The target is ORF98 PTP-2 from Betabaculovirus.

Target sequence: MYDATRINQDLFVGGFYGDVIAMRHFVRQNNVGCVVSLIDSDVAPIKRALYLPDGDHLHVHCEDDAKCGALADNLEMLFNYLWLKIHNEHKTVLIHCHAGVSRSATLAIYYIMRTNQIDYEQAFQYVYGKRAVHPSEHFVELLKGKCVYSYVDNKLVVRVE

Starting minibinder: MSRRQRERRRTVFRAIREAERKGRLSAENAEFLRSRFDHLLSVSRMSARTRKGLAEHLEERYGVPPEIARFFEEDFQ

Predicted starting complex, target first:
């Protein structure tokens, strides 16, 4: 079995534990058209097993360590990639890392924050209700920093940049 | 794999086997947990917060007994 959870109609969040056959079965059974791999190991075995078109499997080499900035450095590119695949190409996307609770959760939360214009806590609670995720503290701070609060007609309003 | 990791792996796999024998884990979930544990031994260090989240996820999604899930909270290095 492959460890992944549907977050909404467009997204899955998952891990990876070396079983490329289980992962391929999941991808096919759920009509996943695009995969984003957020791992610090070799993606070639996964790409070979899934055999998606070259543009539909994106790998960013990143670690879960709070000192690793690769996810932060690529966050806007990753959002734009997800937007393209989901809204322009109408594909379902699997975002995965190793444990499936930090790196991949962070990107999924960010996508939900941006597309729904809700703050980190609201997006986190939505995702957490589907899958028990725990982004590392560095990633939480990163995402909270994307929220801009202001008053409009005496109501507190958030914008996500 | 270090000697410490091998001894820990032995301990964890024994606990998984005992839980399976006692009917607290299905054979499918026991094999899944063994494969996942081995994979995580081979990857870079995860934060304590991430390991706690993984343990909670295993309990909630897969019904993994808490004493087995706790092994995934410990530092893999």
């Amino acid at each position: 079995m492959y460890d992944a959870t549907r977050i909404n109609q467009d997204l899955f969040v998952g891990g990876f534990y070396g079983d490329v056959i289980a992962m391929r079965h999941f991808v096919r059974q759920n009509n996943v058209g695009c995969v984003v791999s957020l791992i610090d190991s070799d993606v070639a075995p996964i790409k070979r097993a899934l055999y998606l078109p070259d543009g539909d499997h994106l790998h960013v080499h990143c670690e879960d360590d709070a000192k690793c900035g690769a996810l932060a450095d690529n966050l806007e590119m990753l959002f734009n990639y997800l937007w393209l695949k989901i809204h322009n190409e109408h594909k379902t996307v699997l975002i995965h890392c190793h444990a499936g609770v930090s790196r991949s959760a962070t990107l999924a939360i960010y996508y939900i924050m941006r597309t729904n214009q809700i703050d980190y806590e609201q997006a986190f609670q939505y995702v957490y209700g589907k899958r028990a995720v725990h982004p590392s503290e560095h990633f939480v701070e990163l995402l909270k920093g994307k929220c801009v609060y202001s008053y409009v007609d005496n109501k507190l309003v958030v914008r996500v940049e | 794999m270090s000697r410490r990791q091998r001894e820990r792996r032995r301990t964890v796999f024994r606990a998984i086997r005992e839980a399976e024998r006692k009917g607290r884990l299905s054979a499918e979930n026991a094999e899944f947990l063994r494969s996942r544990f081995d994979h995580l031994l081979s990857v870079s260090r995860m934060s304590a917060r991430t390991r706690k989240g993984l343990a909670e996820h295993l309990e909630e999604r897969y019904g993994v007994p808490p004493e087995i899930a706790r092994f995934f909270e410990e530092d893999f290095q």

Nothing here is measured in a lab: the structures are computed, and each outcome reflects how a prediction model scores the interface.

In the binder's second helix, His39 rests against the target's Phe16 and Tyr17 and hydrogen-bonds to the Phe16 backbone and His98. How does H39M compare with the starting design?

Result: The candidate scores below it, and cannot be placed reliably on the target. Methionine probably lacks the flat ring and hydrogen-bonding ability this site favors. The starting design remains the incumbent.

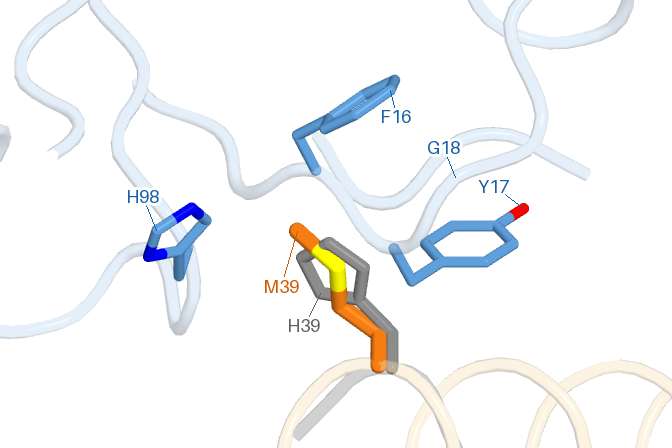
H39M near target Phe16, Tyr17 and His98, with the old side chain gray, the new one orange and target residues blue. Here and below, any dashes link polar atoms that lie close in one sampled model; the text follows the consensus of the predictions, so the two can differ.

Binder Glu28, also in helix 2, lies against target Met1. What does E28I do?

Result: It is predicted to weaken binding, leaving the pose uncertain. Isoleucine might seem a natural partner for methionine, and the contacts do not explain the loss.

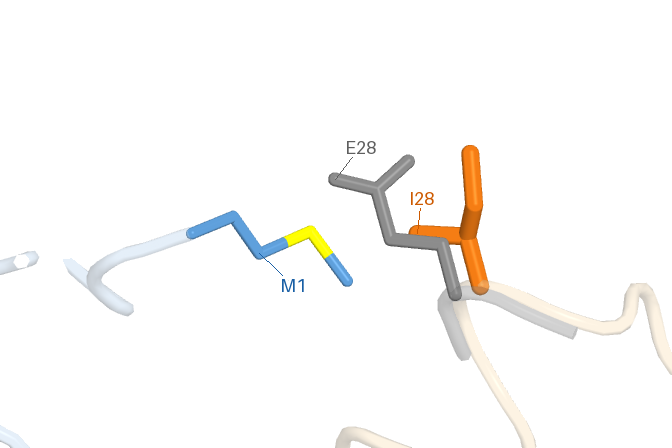
E28I beside target Met1.

In helix 3, binder His57 touches and hydrogen-bonds to both Asp3 and Arg131 of the target. How does H57R fare?

Result: This candidate is a poorer predicted binder, with no dependable pose. Arginine could pair with Asp3, but may be too long here and would bring positive charge close to Arg131.

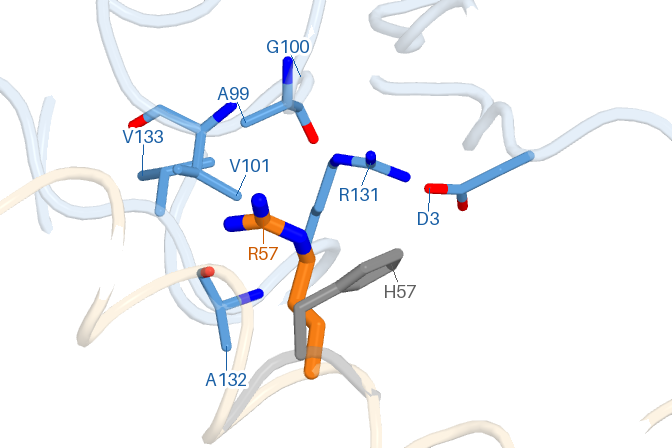
H57R overlaid on the earlier pose, near target Asp3 and Arg131.

Binder Tyr62, in helix 3, contacts target Met1 and Asp3 and forms a hydrogen bond with the latter. What follows from Y62E?

Result: The score falls below the incumbent's, and the binding arrangement becomes unclear. Losing the ring and putting a carboxylate beside Asp3 could both contribute.

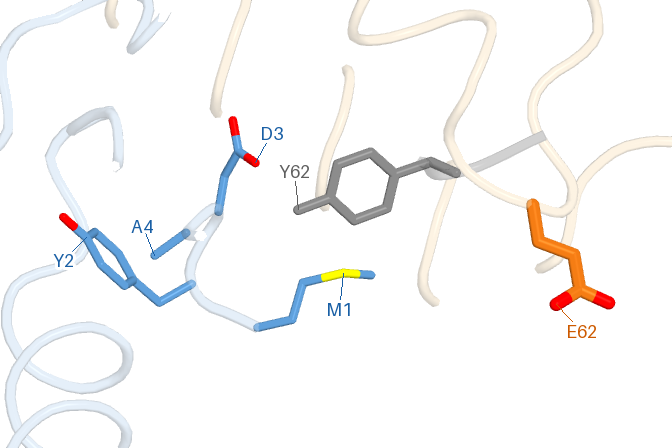
Y62E superimposed on the earlier pose, beside target Met1 and Asp3.

What happens when H57Q replaces the binder histidine that bridges target Asp3 and Arg131?

Result: Binding is predicted to weaken, again without a trustworthy pose. Glutamine is neutral and can hydrogen-bond, so charge alone cannot account for both losses at this position. Histidine's compact ring and bonding geometry probably matter.

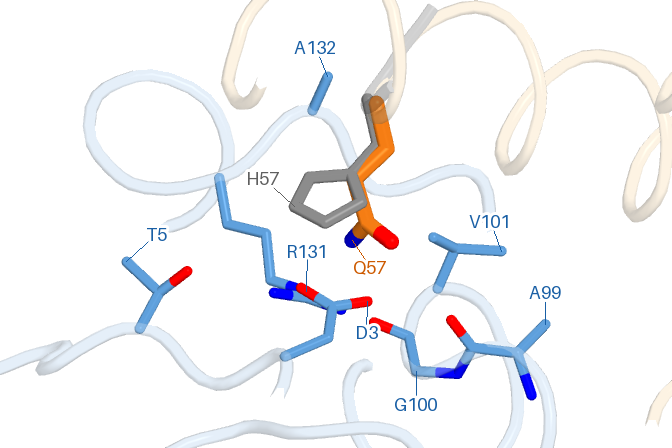
H57Q set into the earlier pose, near target Asp3, Val101 and Arg131.

Binder Leu54, in helix 3, only grazes target Ala99 and Val101. What is the effect of L54F?

Result: The candidate scores below the incumbent, and its placement is unresolved. A larger ring may crowd the interface or the binder's own helices, though the sparse contacts cannot settle this.

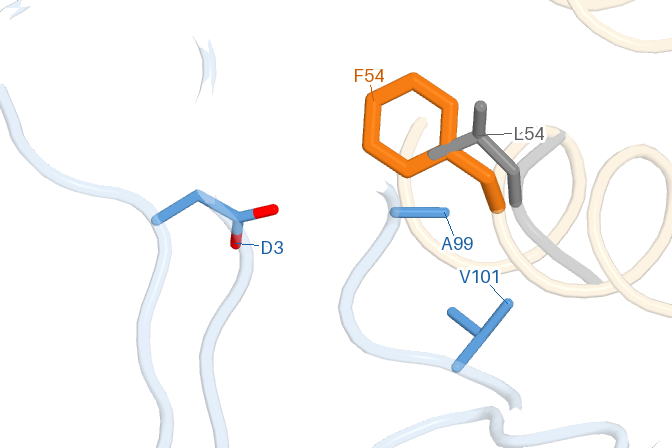
L54F overlaid on the earlier pose, near target Ala99 and Val101.

Binder Glu60, in helix 3, makes only glancing contact with target Tyr128 and Ala132. How does E60R compare?

Result: It is a far better predicted binder and becomes the incumbent. Arg60 hydrogen-bonds to the Tyr128 backbone and lies against Ala132, which binder Glu56 now touches too. The likely reason is that arginine can reach a backbone carbonyl and donate a hydrogen bond to it, which glutamate cannot do.

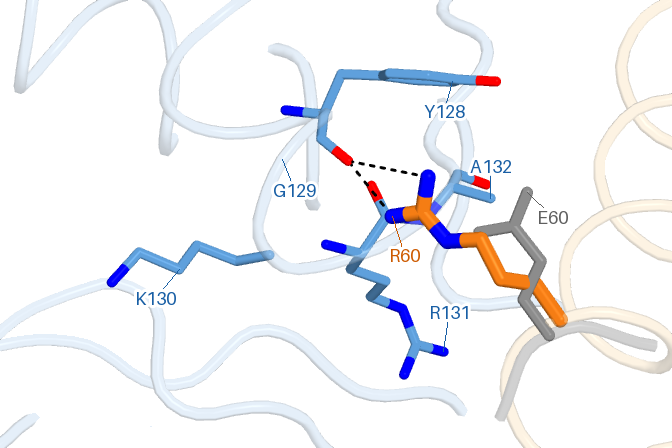
E60R near the target stretch from Tyr128 to Ala132.

With Arg60 in place, what does H39Y do to the binder histidine that meets target Phe16, Tyr17 and His98?

Result: The candidate scores about level with the incumbent, so His39 stays. Tyr39 touches all three residues plus Gly18 and hydrogen-bonds to His98, but gives up the bond to the Phe16 backbone. Binder Arg36 also no longer sits close to target Arg131. Together with the methionine result, this suggests that the site accepts either polar aromatic ring.

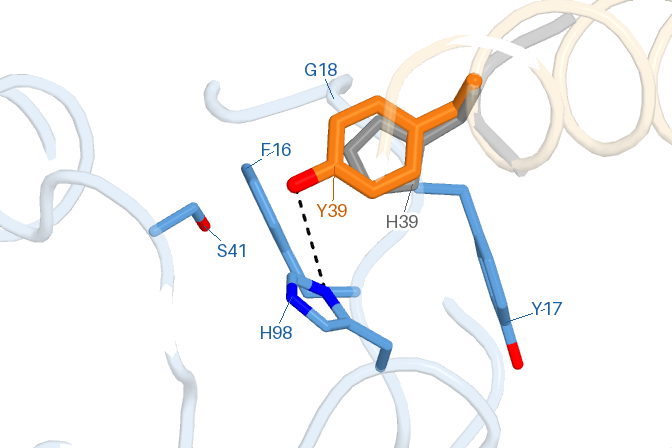
H39Y among target Phe16, Tyr17, Gly18 and His98.

Binder Arg36, in helix 2, forms a salt bridge with target Asp3, rests on Tyr17 and hydrogen-bonds to the Ala99 backbone, while lying near the like-charged Arg131. How does R36L fare?

Result: It scores far below the incumbent, and no reliable pose emerges. Leucine can form neither the salt bridge nor the hydrogen bond, a loss that probably outweighs any relief from charge repulsion.

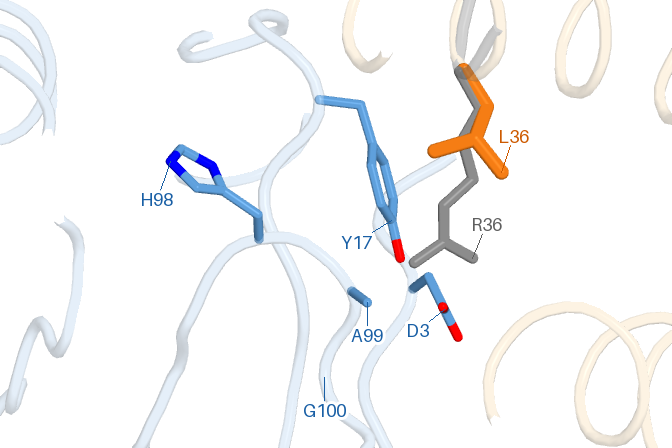
R36L placed on the earlier pose, near target Asp3, Tyr17 and Ala99.

R36Y puts an aromatic ring in place of that same arginine, the partner of target Asp3, Tyr17 and Ala99. What is the outcome?

Result: Predicted binding weakens sharply, and the model cannot settle on a pose. A ring and one hydroxyl apparently do not substitute for a positive group that donates several hydrogen bonds.

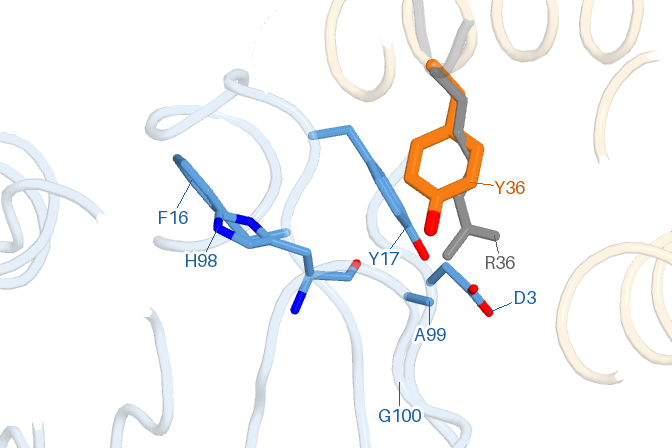
R36Y overlaid on the earlier pose, near target Asp3, Tyr17, His98 and Ala99.

Binder Leu40, in helix 2, has no consistent contact with the target. What does L40A do?

Result: The candidate scores above the incumbent and replaces it, carrying Arg60 and Ala40 forward. Ala40 makes no lasting target contact either, but binder Arg36 now also presses against target Asp3. The benefit is probably indirect, perhaps because a smaller side chain lets the helix settle differently.

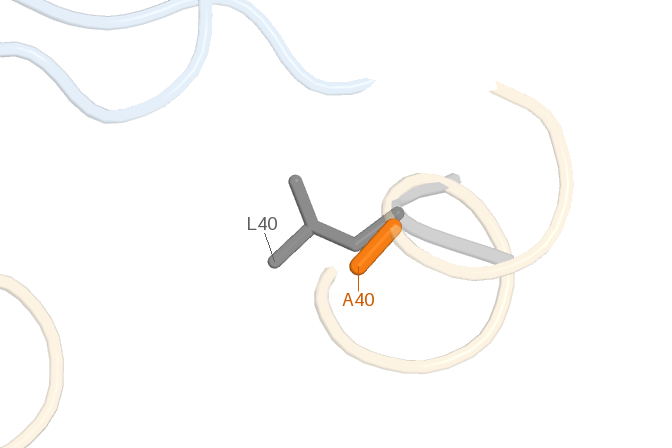
L40A, with no target residue close enough to be drawn.

In helix 3 of the incumbent, Arg49 hydrogen-bonds to the backbone of target Pro135 and touches Ser136. How does R49Q compare?

Result: Predicted binding is essentially unchanged, and Arg49 is retained. Gln49 keeps the Ser136 contact and bonds to the Glu137 backbone instead, while binder Val43 loses touch with target His98. A positive charge seems unnecessary here.

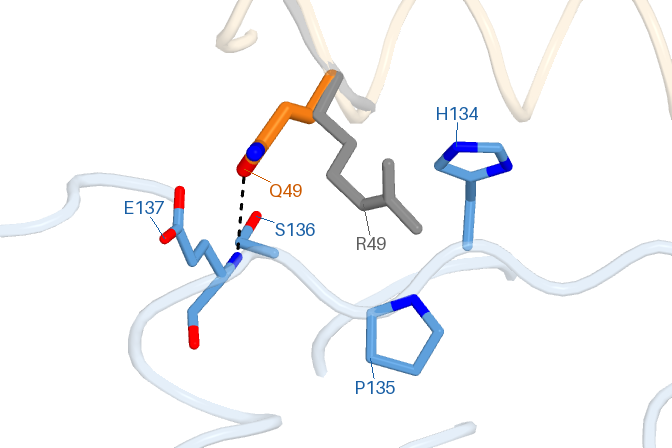
R49Q beside target Pro135, Ser136 and Glu137.

Y62F removes the hydroxyl from the binder tyrosine that lies on target Met1 and Asp3 and hydrogen-bonds to Asp3. What is the effect?

Result: The candidate is a poorer predicted binder. Phe62 still touches both residues but loses the hydrogen bond. Binder Ser35 gains contact with target Tyr17, and binder Arg36 shifts its packing from Asp3 to Ala99 and away from Arg131. With the glutamate result, this suggests that the site favors a ring that also donates a hydrogen bond.

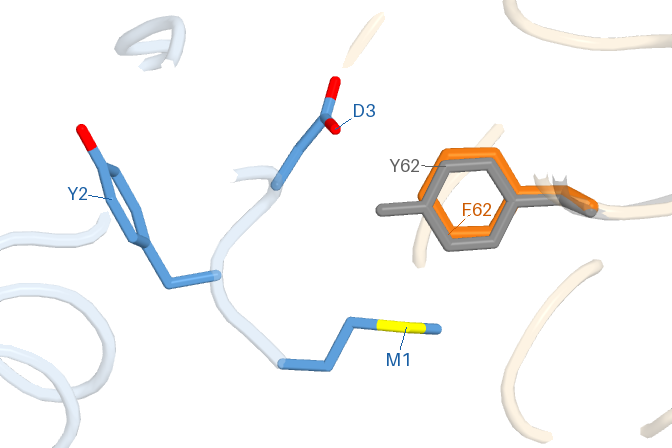
Y62F beside target Met1, Tyr2 and Asp3.

Binder Arg60 bonds to the backbone of target Tyr128 and rests on Ala132. What does R60E do now that Ala40 is present?

Result: The score drops far below the incumbent's. Glu60 only brushes Ala132, the backbone bond disappears, and binder Glu56 loses its Ala132 contact. This mirrors E60R and supports the inference that arginine anchors this edge of the interface, with or without Ala40.

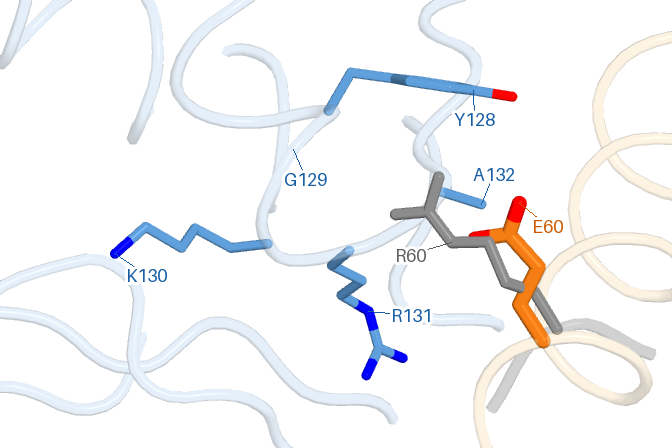
R60E near target Tyr128, Arg131 and Ala132.

In the incumbent, Arg36 touches target Asp3 and Tyr17, forms a salt bridge with Asp3 and bonds to the backbones of His98 and Ala99. How does R36I fare?

Result: It is a much poorer predicted binder, with no credible placement on the target. Like leucine and tyrosine, isoleucine cannot reproduce arginine's charged network, the likeliest common explanation.

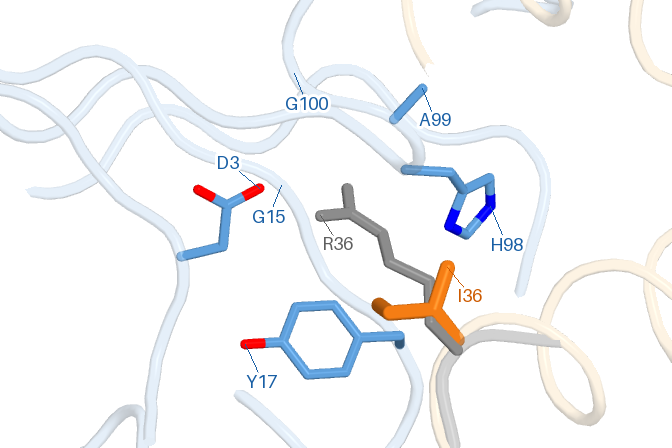
R36I superimposed on the earlier pose, near target Asp3, Tyr17, His98 and Ala99.

Binder Phe32, in helix 2, lies across target Met1, Asp3 and Tyr17. What follows from F32V?

Result: The mutation is predicted to weaken binding greatly. Val32 keeps no stable target contact, and three other binder residues lose packing: Arg36 against Asp3, His39 against Phe16 and Tyr62 against Met1. Binder Arg61 gains a salt bridge with Asp3 but also approaches the like-charged target Arg131. Valine is probably too small to span this patch and keep its neighbors seated.

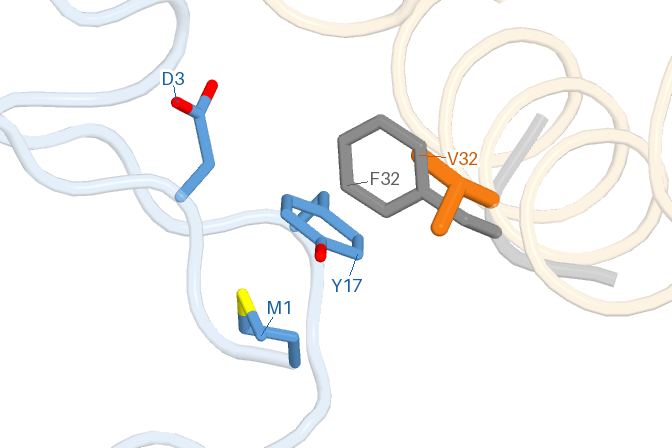
F32V near target Met1, Asp3 and Tyr17.

The best design overall carries L40A/E60R. It scores far above the starting design, and its interface is predicted with confidence.

Final sequence: MSRRQRERRRTVFRAIREAERKGRLSAENAEFLRSRFDHALSVSRMSARTRKGLAEHLERRYGVPPEIARFFEEDFQ

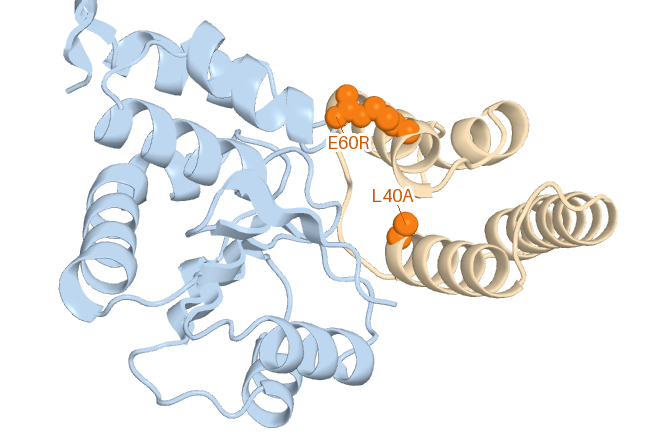
The whole final complex, with the target pale blue, the binder pale orange and the side chains that differ from the start as orange spheres.

For this target, the predictions favor a binder that surrounds Asp3 and covers the neighboring Met1 and Tyr17. On the binder, that means a large ring such as phenylalanine at 32, arginine at 36 for the salt bridge and backbone bonds, histidine at 57 between target Asp3 and Arg131, and tyrosine with its hydroxyl at 62. Arginine at 60, reaching the target's Tyr128 backbone, brings the largest predicted gain, and alanine at 40 helps without consistently touching the target.

There is some freedom at binder position 39, where histidine or tyrosine suits target Phe16, Tyr17 and His98, and at 49, where arginine or glutamine can bond to the target backbone. Binder Ser44 also hydrogen-bonds to target Asp40, and Ser47 and Thr50 to Asp64, but their importance is untested.

The predictions argue against glutamate at 60 or 62, phenylalanine at 54 or 62, valine at 32, and arginine or glutamine at 57. They also disfavor every hydrophobic replacement tried for the polar side chains at 28, 36 and 39.